# Designing a minibinder against a DUF3592 domain protein

How can a small protein grip a surface made largely of polar, charged β-strands? Water competes for every hydrogen bond there, so a binder has to replace that water with well-placed partners while finding some nonpolar surface to bury. The target was a DUF3592 domain-containing protein from Acidobacteriota, possibly just one domain of it.

Target sequence: MNILNYFRRKKVDDQATQRARLLAGGRITEGRIIDITTDANGALTNIFYTYQAGGVDYESSQMLDTEQQQRLTNFVLGTTVTVRFDPRQPGNSIVV

Starting 80-residue binder: NLNNQNNVLDVGGLRVRFWEDPDGSVVFRFLPAPTPAEEAEIGKVRLEPLAEVRAPAGLSREEVERIAREAAAEVARALQ

The predicted pose of the binder on its target:
Amino acid sequence: MNILNYFRRKKVDDQATQRARLLAGGRITEGRIIDITTDANGALTNIFYTYQAGGVDYESSQMLDTEQQQRLTNFVLGTTVTVRFDPRQPGNSIVV
Amino acid sequence: NLNNQNNVLDVGGLRVRFWEDPDGSVVFRFLPAPTPAEEAEIGKVRLEPLAEVRAPAGLSREEVERIAREAAAEVARALQ
Repeated sequence: MNILNYFRRKKVDDQATQRARLLAGGRITEGRIIDITTDANGALTNIFYTYQAGGVDYESSQMLDTEQQQRLTNFVLGTTVTVRFDPRQPGNSIVV
Repeated sequence: NLNNQNNVLDVGGLRVRFWEDPDGSVVFRFLPAPTPAEEAEIGKVRLEPLAEVRAPAGLSREEVERIAREAAAEVARALQ
């Protein structure tokens, strides 16, 4: 395995670990989809969402995983979504 | 990883969104600062981006924030 492939694999594993941690122990709030992006084929790539934690507004982006790709109507502009965030660092979040 | 970590900065009267695309590239999208009416309507109307810039993969968050500030200044001047 070359160095670049190692870093790409490690990066993906870190993302999955963060998602698992927040699914297991993150706090829950309501968020809203405020934008999306698509690739050249029109397939949805990233969602952009806003939420509030502790009276502070946050905005983040996320790629959709395979399971989320099965329910794309849940991620259209203006849709309410479930957000899980780290209460110690509320800018760290995921869309469920 | 940049995604899922408060992917916005307010710089020089602009709102800058930044994220990683699936190929690992870092994208910066420059938005006008929302008016109070637009703030109340966040999520109902998509704001039109003023500019979009791509940078290579592997940037740290500190580097991303520096690039965002520099590029926001250029975008702001272009609007004058």

In the starting model, the binder's N-terminal loop ran along target residues 59–61, while its second strand faced target Asp35 and Phe48. All structures and effects described here were computed, and none was measured. Each candidate was made from the running best and compared with it, and mutations always refer to the binder.

## Candidate 1

Asn1→Val, Arg17→Tyr and Arg46→Phe were strongly disfavored by the calculation, and no reliable complex emerged. Arg17 had formed salt bridges with target Asp35 and Glu59, Arg46 with Asp35, and Asn1 had hydrogen-bonded to target Gln15. Removing positive charge beside those carboxylates was a plausible cause.

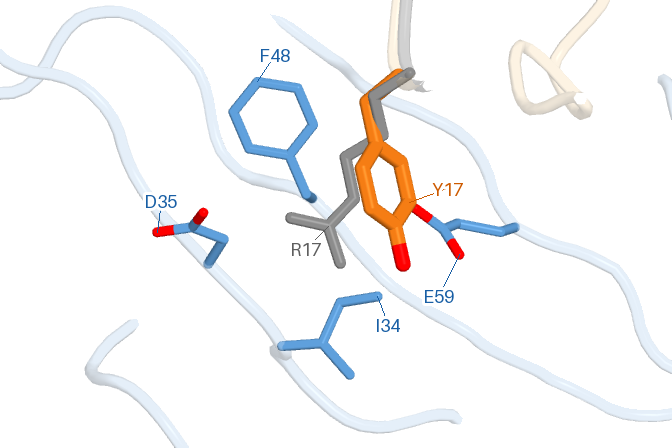
Arg17→Tyr overlaid on the earlier pose near target Asp35, Phe48 and Glu59, with the old side chain gray, the new one orange and target residues blue. Only one of the repeated predictions is pictured each time, with dashes for its possible hydrogen bonds; a bond that most other predictions lack is treated as absent in the text.

## Candidate 2

Val8→Arg, Pro22→Phe and Arg29→His were predicted to be neutral overall. Arg8 added a salt bridge to target Glu59, but His29 lost the one to target Asp35. Phe22 only grazed target Met63, where proline had rested against both Thr45 and Met63. Gains and losses may have cancelled.

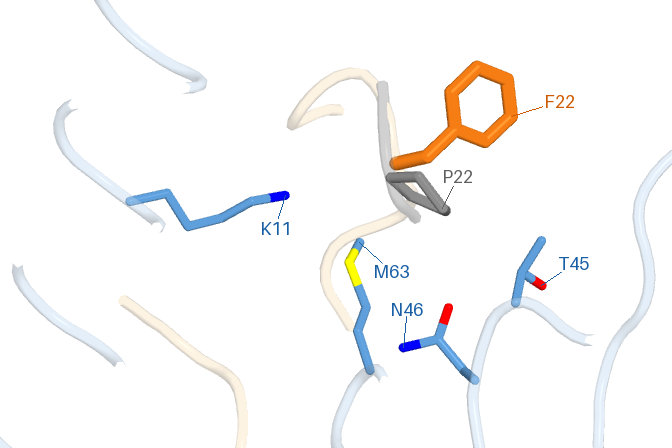
Pro22→Phe near target Thr45, Asn46 and Met63.

## Candidate 3

With Asn3→Ile, Asn4→Arg and Arg17→Glu, the binder was predicted to bind far worse. Its placement became uncertain. Glu17 would have faced the target carboxylates that arginine had paired with, and bulky Arg4 probably could not reproduce asparagine's hydrogen bonds to target Tyr49 and Gln62.

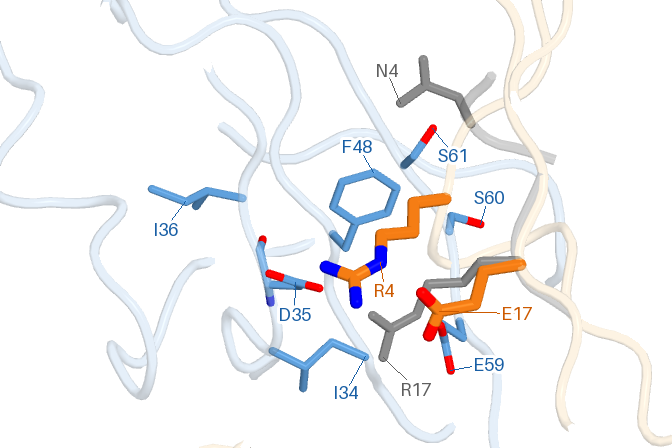
Asn4→Arg and Arg17→Glu overlaid on the earlier pose near target Asp35, Glu59 and Ser61.

## Candidate 4

Asn4→Leu, Ile42→Arg and Arg46→Val were predicted to be deleterious. Leu4 kept backbone bonds to target Ser61 and Ser93 and packed against Ile94, but gave up the amide's hydrogen bonds. Arg42 left target Ile34 for a salt bridge with Glu59, while Val46 lost target Asp35. The new contacts apparently did not repay these losses.

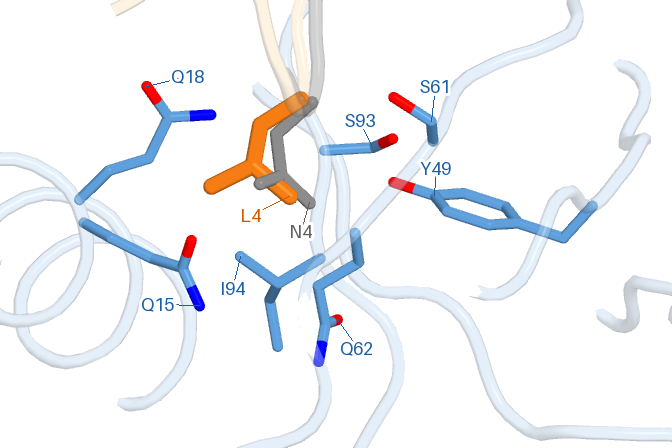
Asn4→Leu among target Gln15, Tyr49, Gln62 and Ile94.

## Candidate 5

Ala33→Pro, Lys44→Arg and Val45→Arg were predicted to be harmless. None of these loop positions touched the target consistently before or after, which fitted the unchanged result.

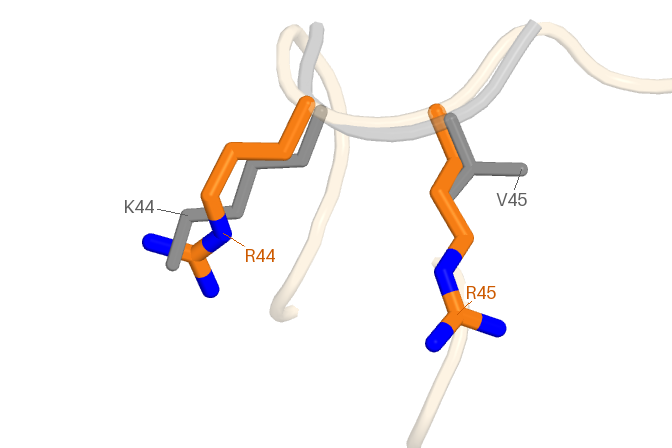
Lys44→Arg and Val45→Arg, with no target residue close enough to draw.

## Candidate 6

The calculation strongly disfavored Asn4→Glu, Arg17→Tyr and Pro22→Tyr, giving no dependable binding mode. Unlike asparagine, Glu4 could not donate a side-chain hydrogen bond to the backbone of target Ser93, and Tyr17 could not form salt bridges. Either change, or the larger ring at position 22, might have been responsible.

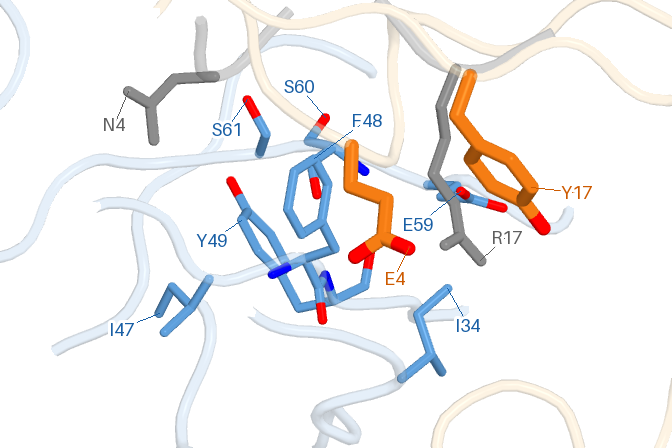
Asn4→Glu and Arg17→Tyr overlaid on the earlier pose near target Phe48, Tyr49 and Glu59.

## Candidate 7

Asn6→His, Ser25→Thr and Glu39→Tyr were predicted to be beneficial, and this became the running best. His6 kept the packing against target Tyr58 and the backbone bond to Gly91, and hydrogen-bonded to the backbone of Glu59. On the binder's first helix, Tyr39 reached target Thr50 and Asp57, where glutamate had made no lasting contact. A neutral ring probably suited that acidic neighborhood better. Thr25 stayed off the interface.

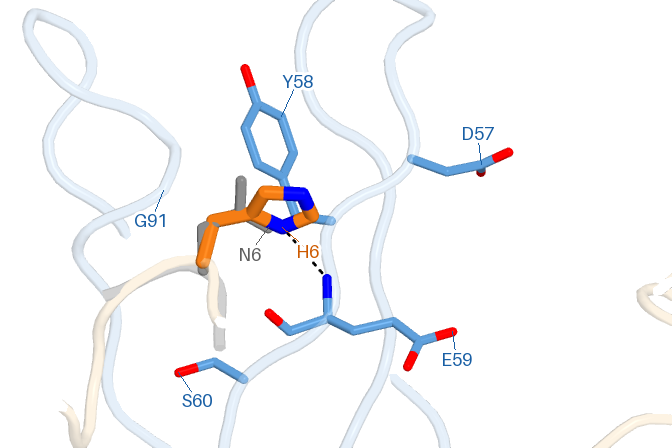
Asn6→His beside target Tyr58, Glu59 and Gly91.

## Candidate 8

Adding Val8→Arg, Asp10→Tyr and Ala71→Arg gave a design predicted to bind better, so all three were carried forward. Arg8, on the first strand, kept valine's packing against target Glu59 and added a salt bridge. Tyr10 merely brushed Glu59 but removed a negative charge near it, and Arg71 made no contact. Better charge matching may have outweighed Tyr39 losing its bond to target Thr50 and its packing on Asp57.

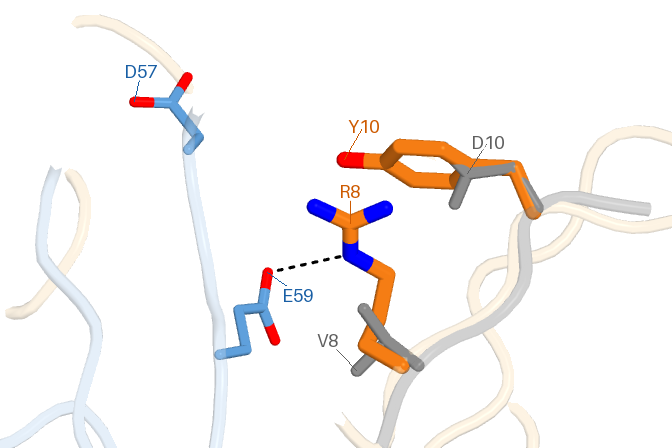
Val8→Arg and Asp10→Tyr near target Asp57 and Glu59.

## Candidate 9

Asn1→Trp, Pro22→His and Gly43→Met were predicted to be harmful. Trp1 spread over the target helix around Gln15, but His22 lost target Thr45, and Met43 lost glycine's backbone bond to target Gly78. Binder Asn7 also let go of target Ser60 and Ser61, suggesting that the extra bulk disturbed the fit.

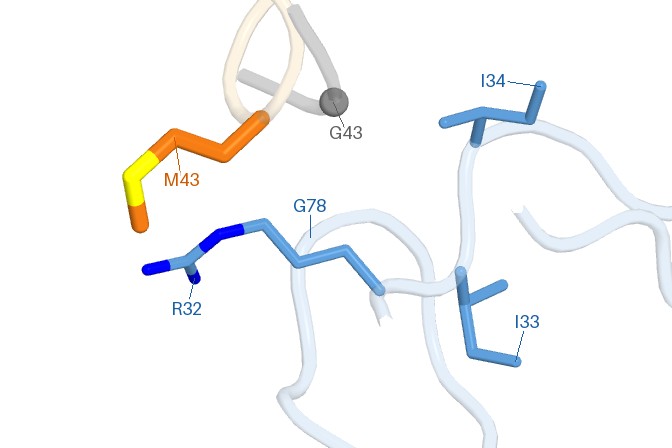
Gly43→Met near target Arg32, Ile34 and Gly78.

## Candidate 10

Predicted binding was much worse with Asn3→Thr, Asn7→Tyr and Arg46→Lys. No trustworthy complex formed in the model. Both asparagines had hydrogen-bonded to target Ser61, whereas Arg46 had by then only skimmed target Leu77. Disruption of the N-terminal loop therefore seemed the likelier explanation.

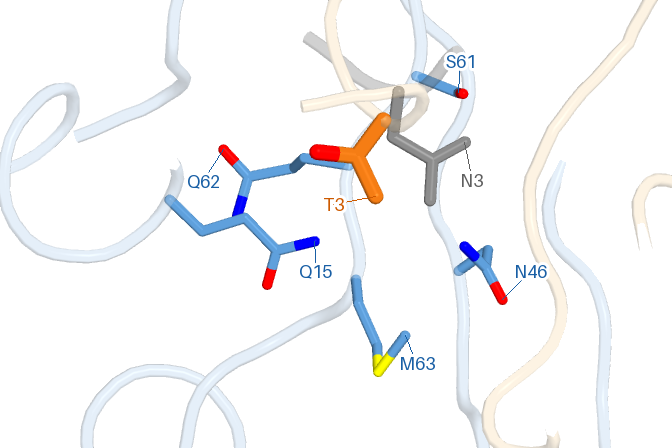
Asn3→Thr near target Ser61, Gln62 and Met63.

## Candidate 11

His6→Asn and Tyr39→Glu, both reversions, together with Pro56→Ala, were disfavored by the calculation. Asn6 kept the backbone bonds but stopped packing against target Glu59. Glu39 lost tyrosine's hydrogen bond to target Asp57, and position 56 made no contact either way. This supported His6, Tyr39 or both, without separating them.

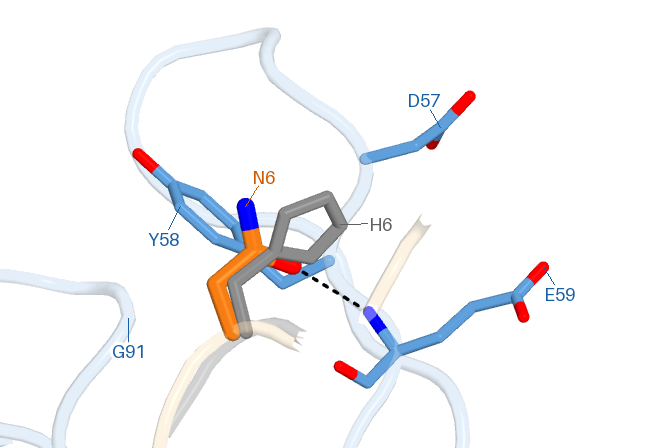
His6→Asn beside target Tyr58, Glu59 and Gly91.

## Candidate 12

Val45→Arg alone was predicted to be neutral. The arginine just reached target Leu77 and formed no salt bridge, so the added charge seemed to have little to act on.

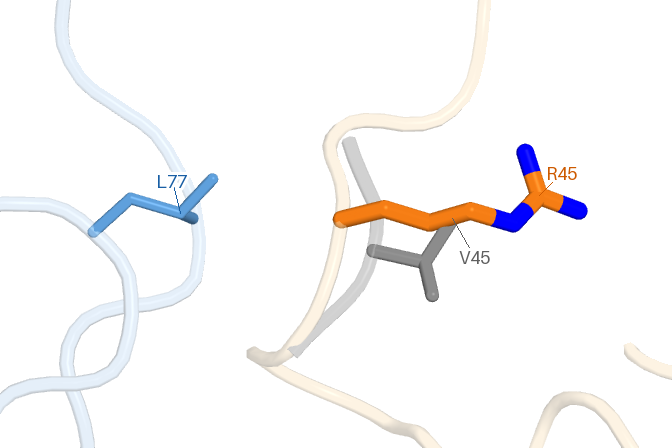
Val45→Arg near target Leu77.

## Candidate 13

Ala33→Arg alone was predicted to be helpful and joined the running best. Neither residue at this loop position held a contact with the target. Elsewhere, binder Arg8 gained a hydrogen bond to the backbone of target Asp57, and Tyr39 recovered its contacts with Thr50 and Asp57. The effect was presumably indirect, and the contacts did not reveal how it arose.

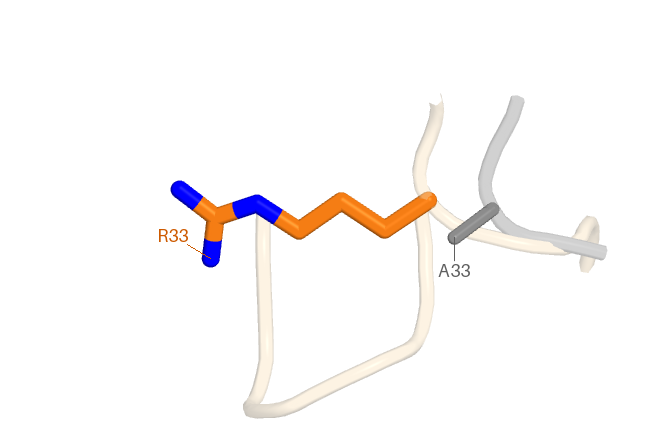
Ala33→Arg, with no target residue close enough to draw.

## Candidate 14

The single mutation Trp19→Lys was predicted to be severely deleterious, leaving no credible docked structure. Trp19, on the second strand, had lain against target Phe48. A flexible, charged lysine probably could not replace that broad aromatic face, and here no other mutation shared the blame.

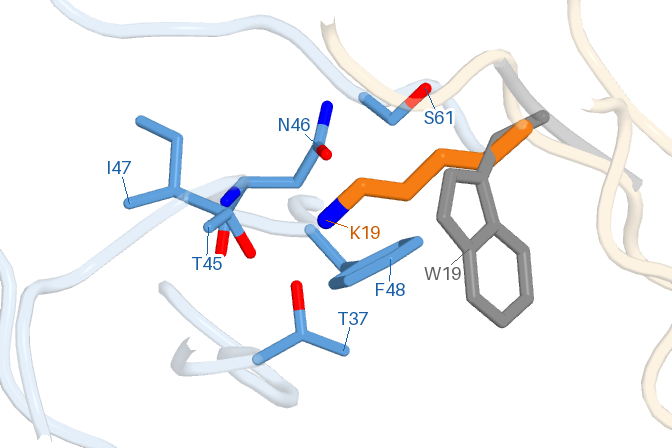
Trp19→Lys overlaid on the earlier pose near target Thr37, Asn46 and Phe48.

## Candidate 15

Gln5→Phe, Pro22→Tyr and Gly43→Ala were heavily disfavored by the calculation, which could not place the binder reliably. Gln5 had bonded to target Ser60 through its backbone, Pro22 had packed against target Thr45 and Met63, and Gly43 had sat close to target Gly78. Crowding was possible, but since Phe22 and Met43 had appeared in less damaging candidates, the cause remained unclear.

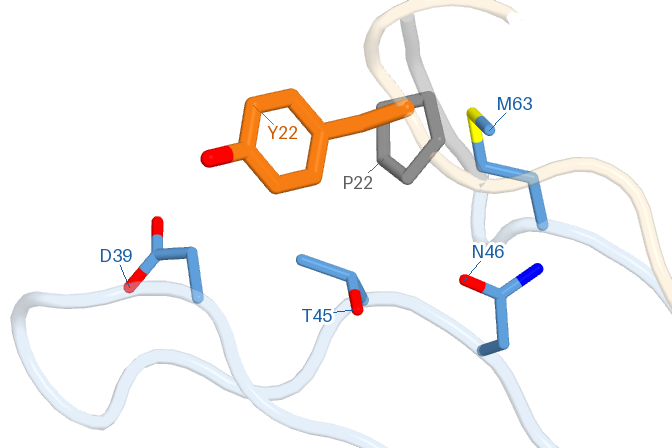
Pro22→Tyr near target Thr45, Asn46 and Met63.

## Candidate 16

The combination of Asn7→His, Arg8→Gly and Arg17→Tyr was predicted to bind far worse. His7 kept the backbone pairing with target Glu59 but lost the hydrogen bond to Ser61. Gly8 gave up the Glu59 salt bridge. Tyr17 still packed against target Phe48, but offered Asp35 only a neutral hydrogen bond. Shape without charge seemed insufficient here.

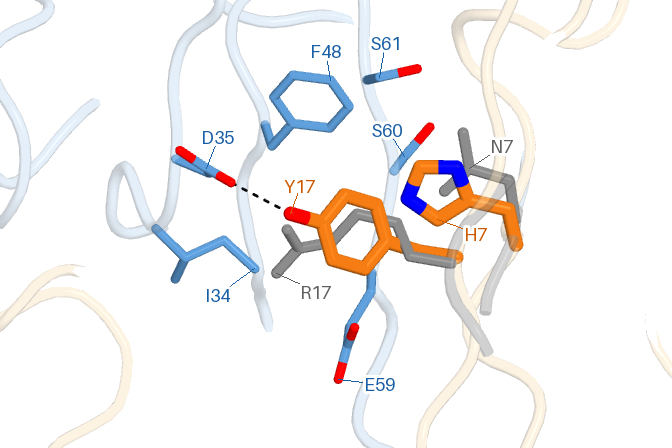
Asn7→His and Arg17→Tyr near target Asp35, Phe48, Glu59 and Ser61.

## Candidate 17

Arg15→Lys left predicted binding essentially unchanged, and arginine stayed. Both side chains formed a salt bridge with target Glu59 from the second strand, suggesting that either cation could serve.

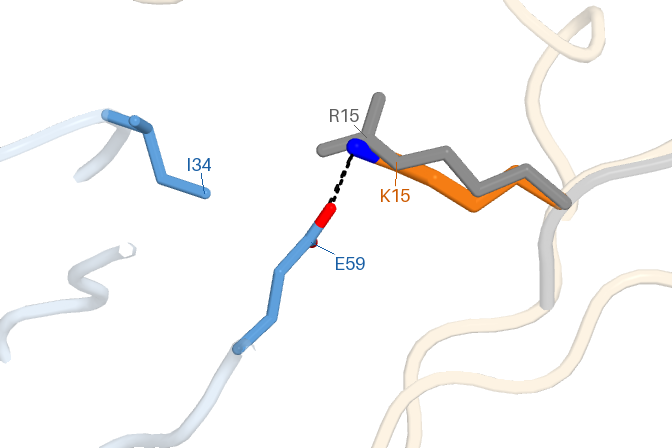
Arg15→Lys near target Ile34 and Glu59.

## Candidate 18

Asn4→Phe, His6→Tyr and Asn7→His were predicted to be very harmful. The model settled on no convincing arrangement. These positions had tied the loop to target Glu59, Ser61, Gly91 and Ser93 through backbone bonds. Larger rings may have spoiled that close approach, and Phe4 could not hydrogen-bond to target Gln62.

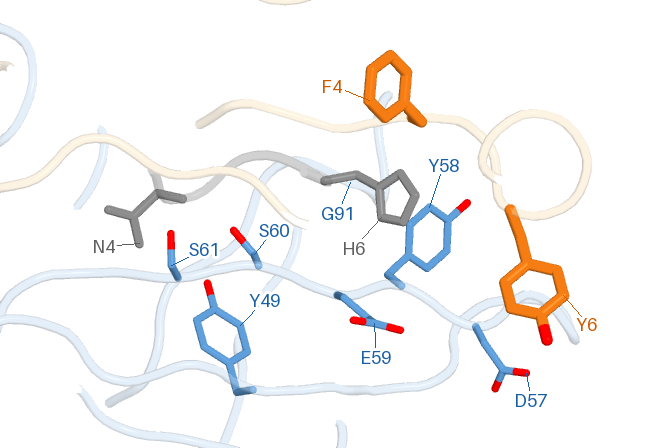
Asn4→Phe and His6→Tyr overlaid on the earlier pose near target Tyr49, Tyr58 and Ser61.

## Candidate 19

For Gln5→Asn, His6→Tyr and Trp19→Phe, the prediction was again much poorer binding, with no well-defined complex. Although the changes looked conservative, Phe19 offered target Phe48 a smaller face, and Tyr6 needed more room beside target Tyr58. Their effects could not be separated from that of Asn5.

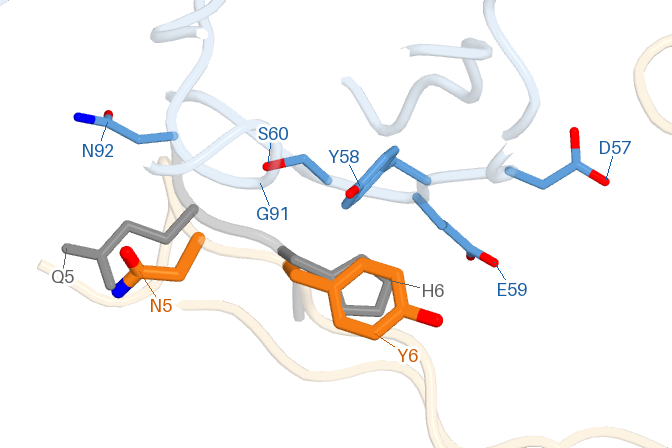
His6→Tyr and Gln5→Asn near target Tyr58, Ser60 and Gly91.

## The overall best design

Candidate 13 finished best, carrying Asn6→His, Val8→Arg, Asp10→Tyr, Ser25→Thr, Ala33→Arg, Glu39→Tyr and Ala71→Arg. It was predicted to bind far better than the start, with a confidently modelled interface.

Final sequence: NLNNQHNRLYVGGLRVRFWEDPDGTVVFRFLPRPTPAEYAEIGKVRLEPLAEVRAPAGLSREEVERIARERAAEVARALQ

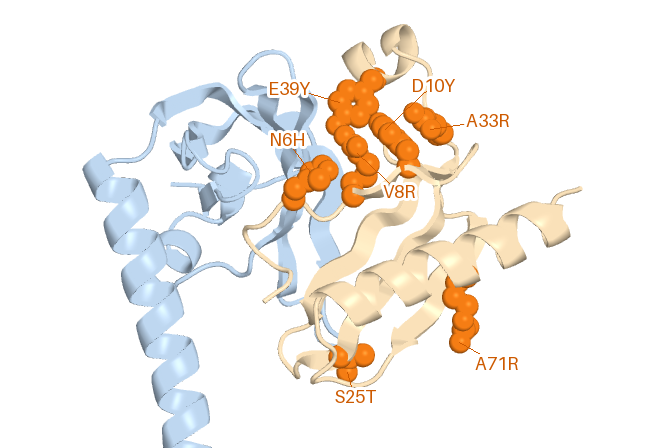
The final complex, with the target pale blue, the binder pale orange and side chains that differ from the start as orange spheres.

## What this target wants from a binder

The predictions favored a closely fitting loop at binder positions 3–7, hydrogen-bonded along target residues 59–61 and to Gly91 and Ser93, with asparagine at 3, 4 and 7 and histidine at 6. They also favored positive charge facing the target's carboxylates: binder Arg17, Arg29 and Arg46 toward Asp35, and Arg8 and either arginine or lysine at 15 toward Glu59.

Among the binder's ring side chains, the predictions favored Trp19 against target Phe48, Tyr39 near target Thr50 and Asp57, and compact Pro22 against target Thr45 and Met63. Arg33 was predicted to help without touching the target.

The calculation disfavored lysine at 19 and candidates that removed Arg17, replaced Asn4 or Asn7, or enlarged Gly43. Only the Trp19 loss was tested alone, so the other warnings rested on combinations of mutations.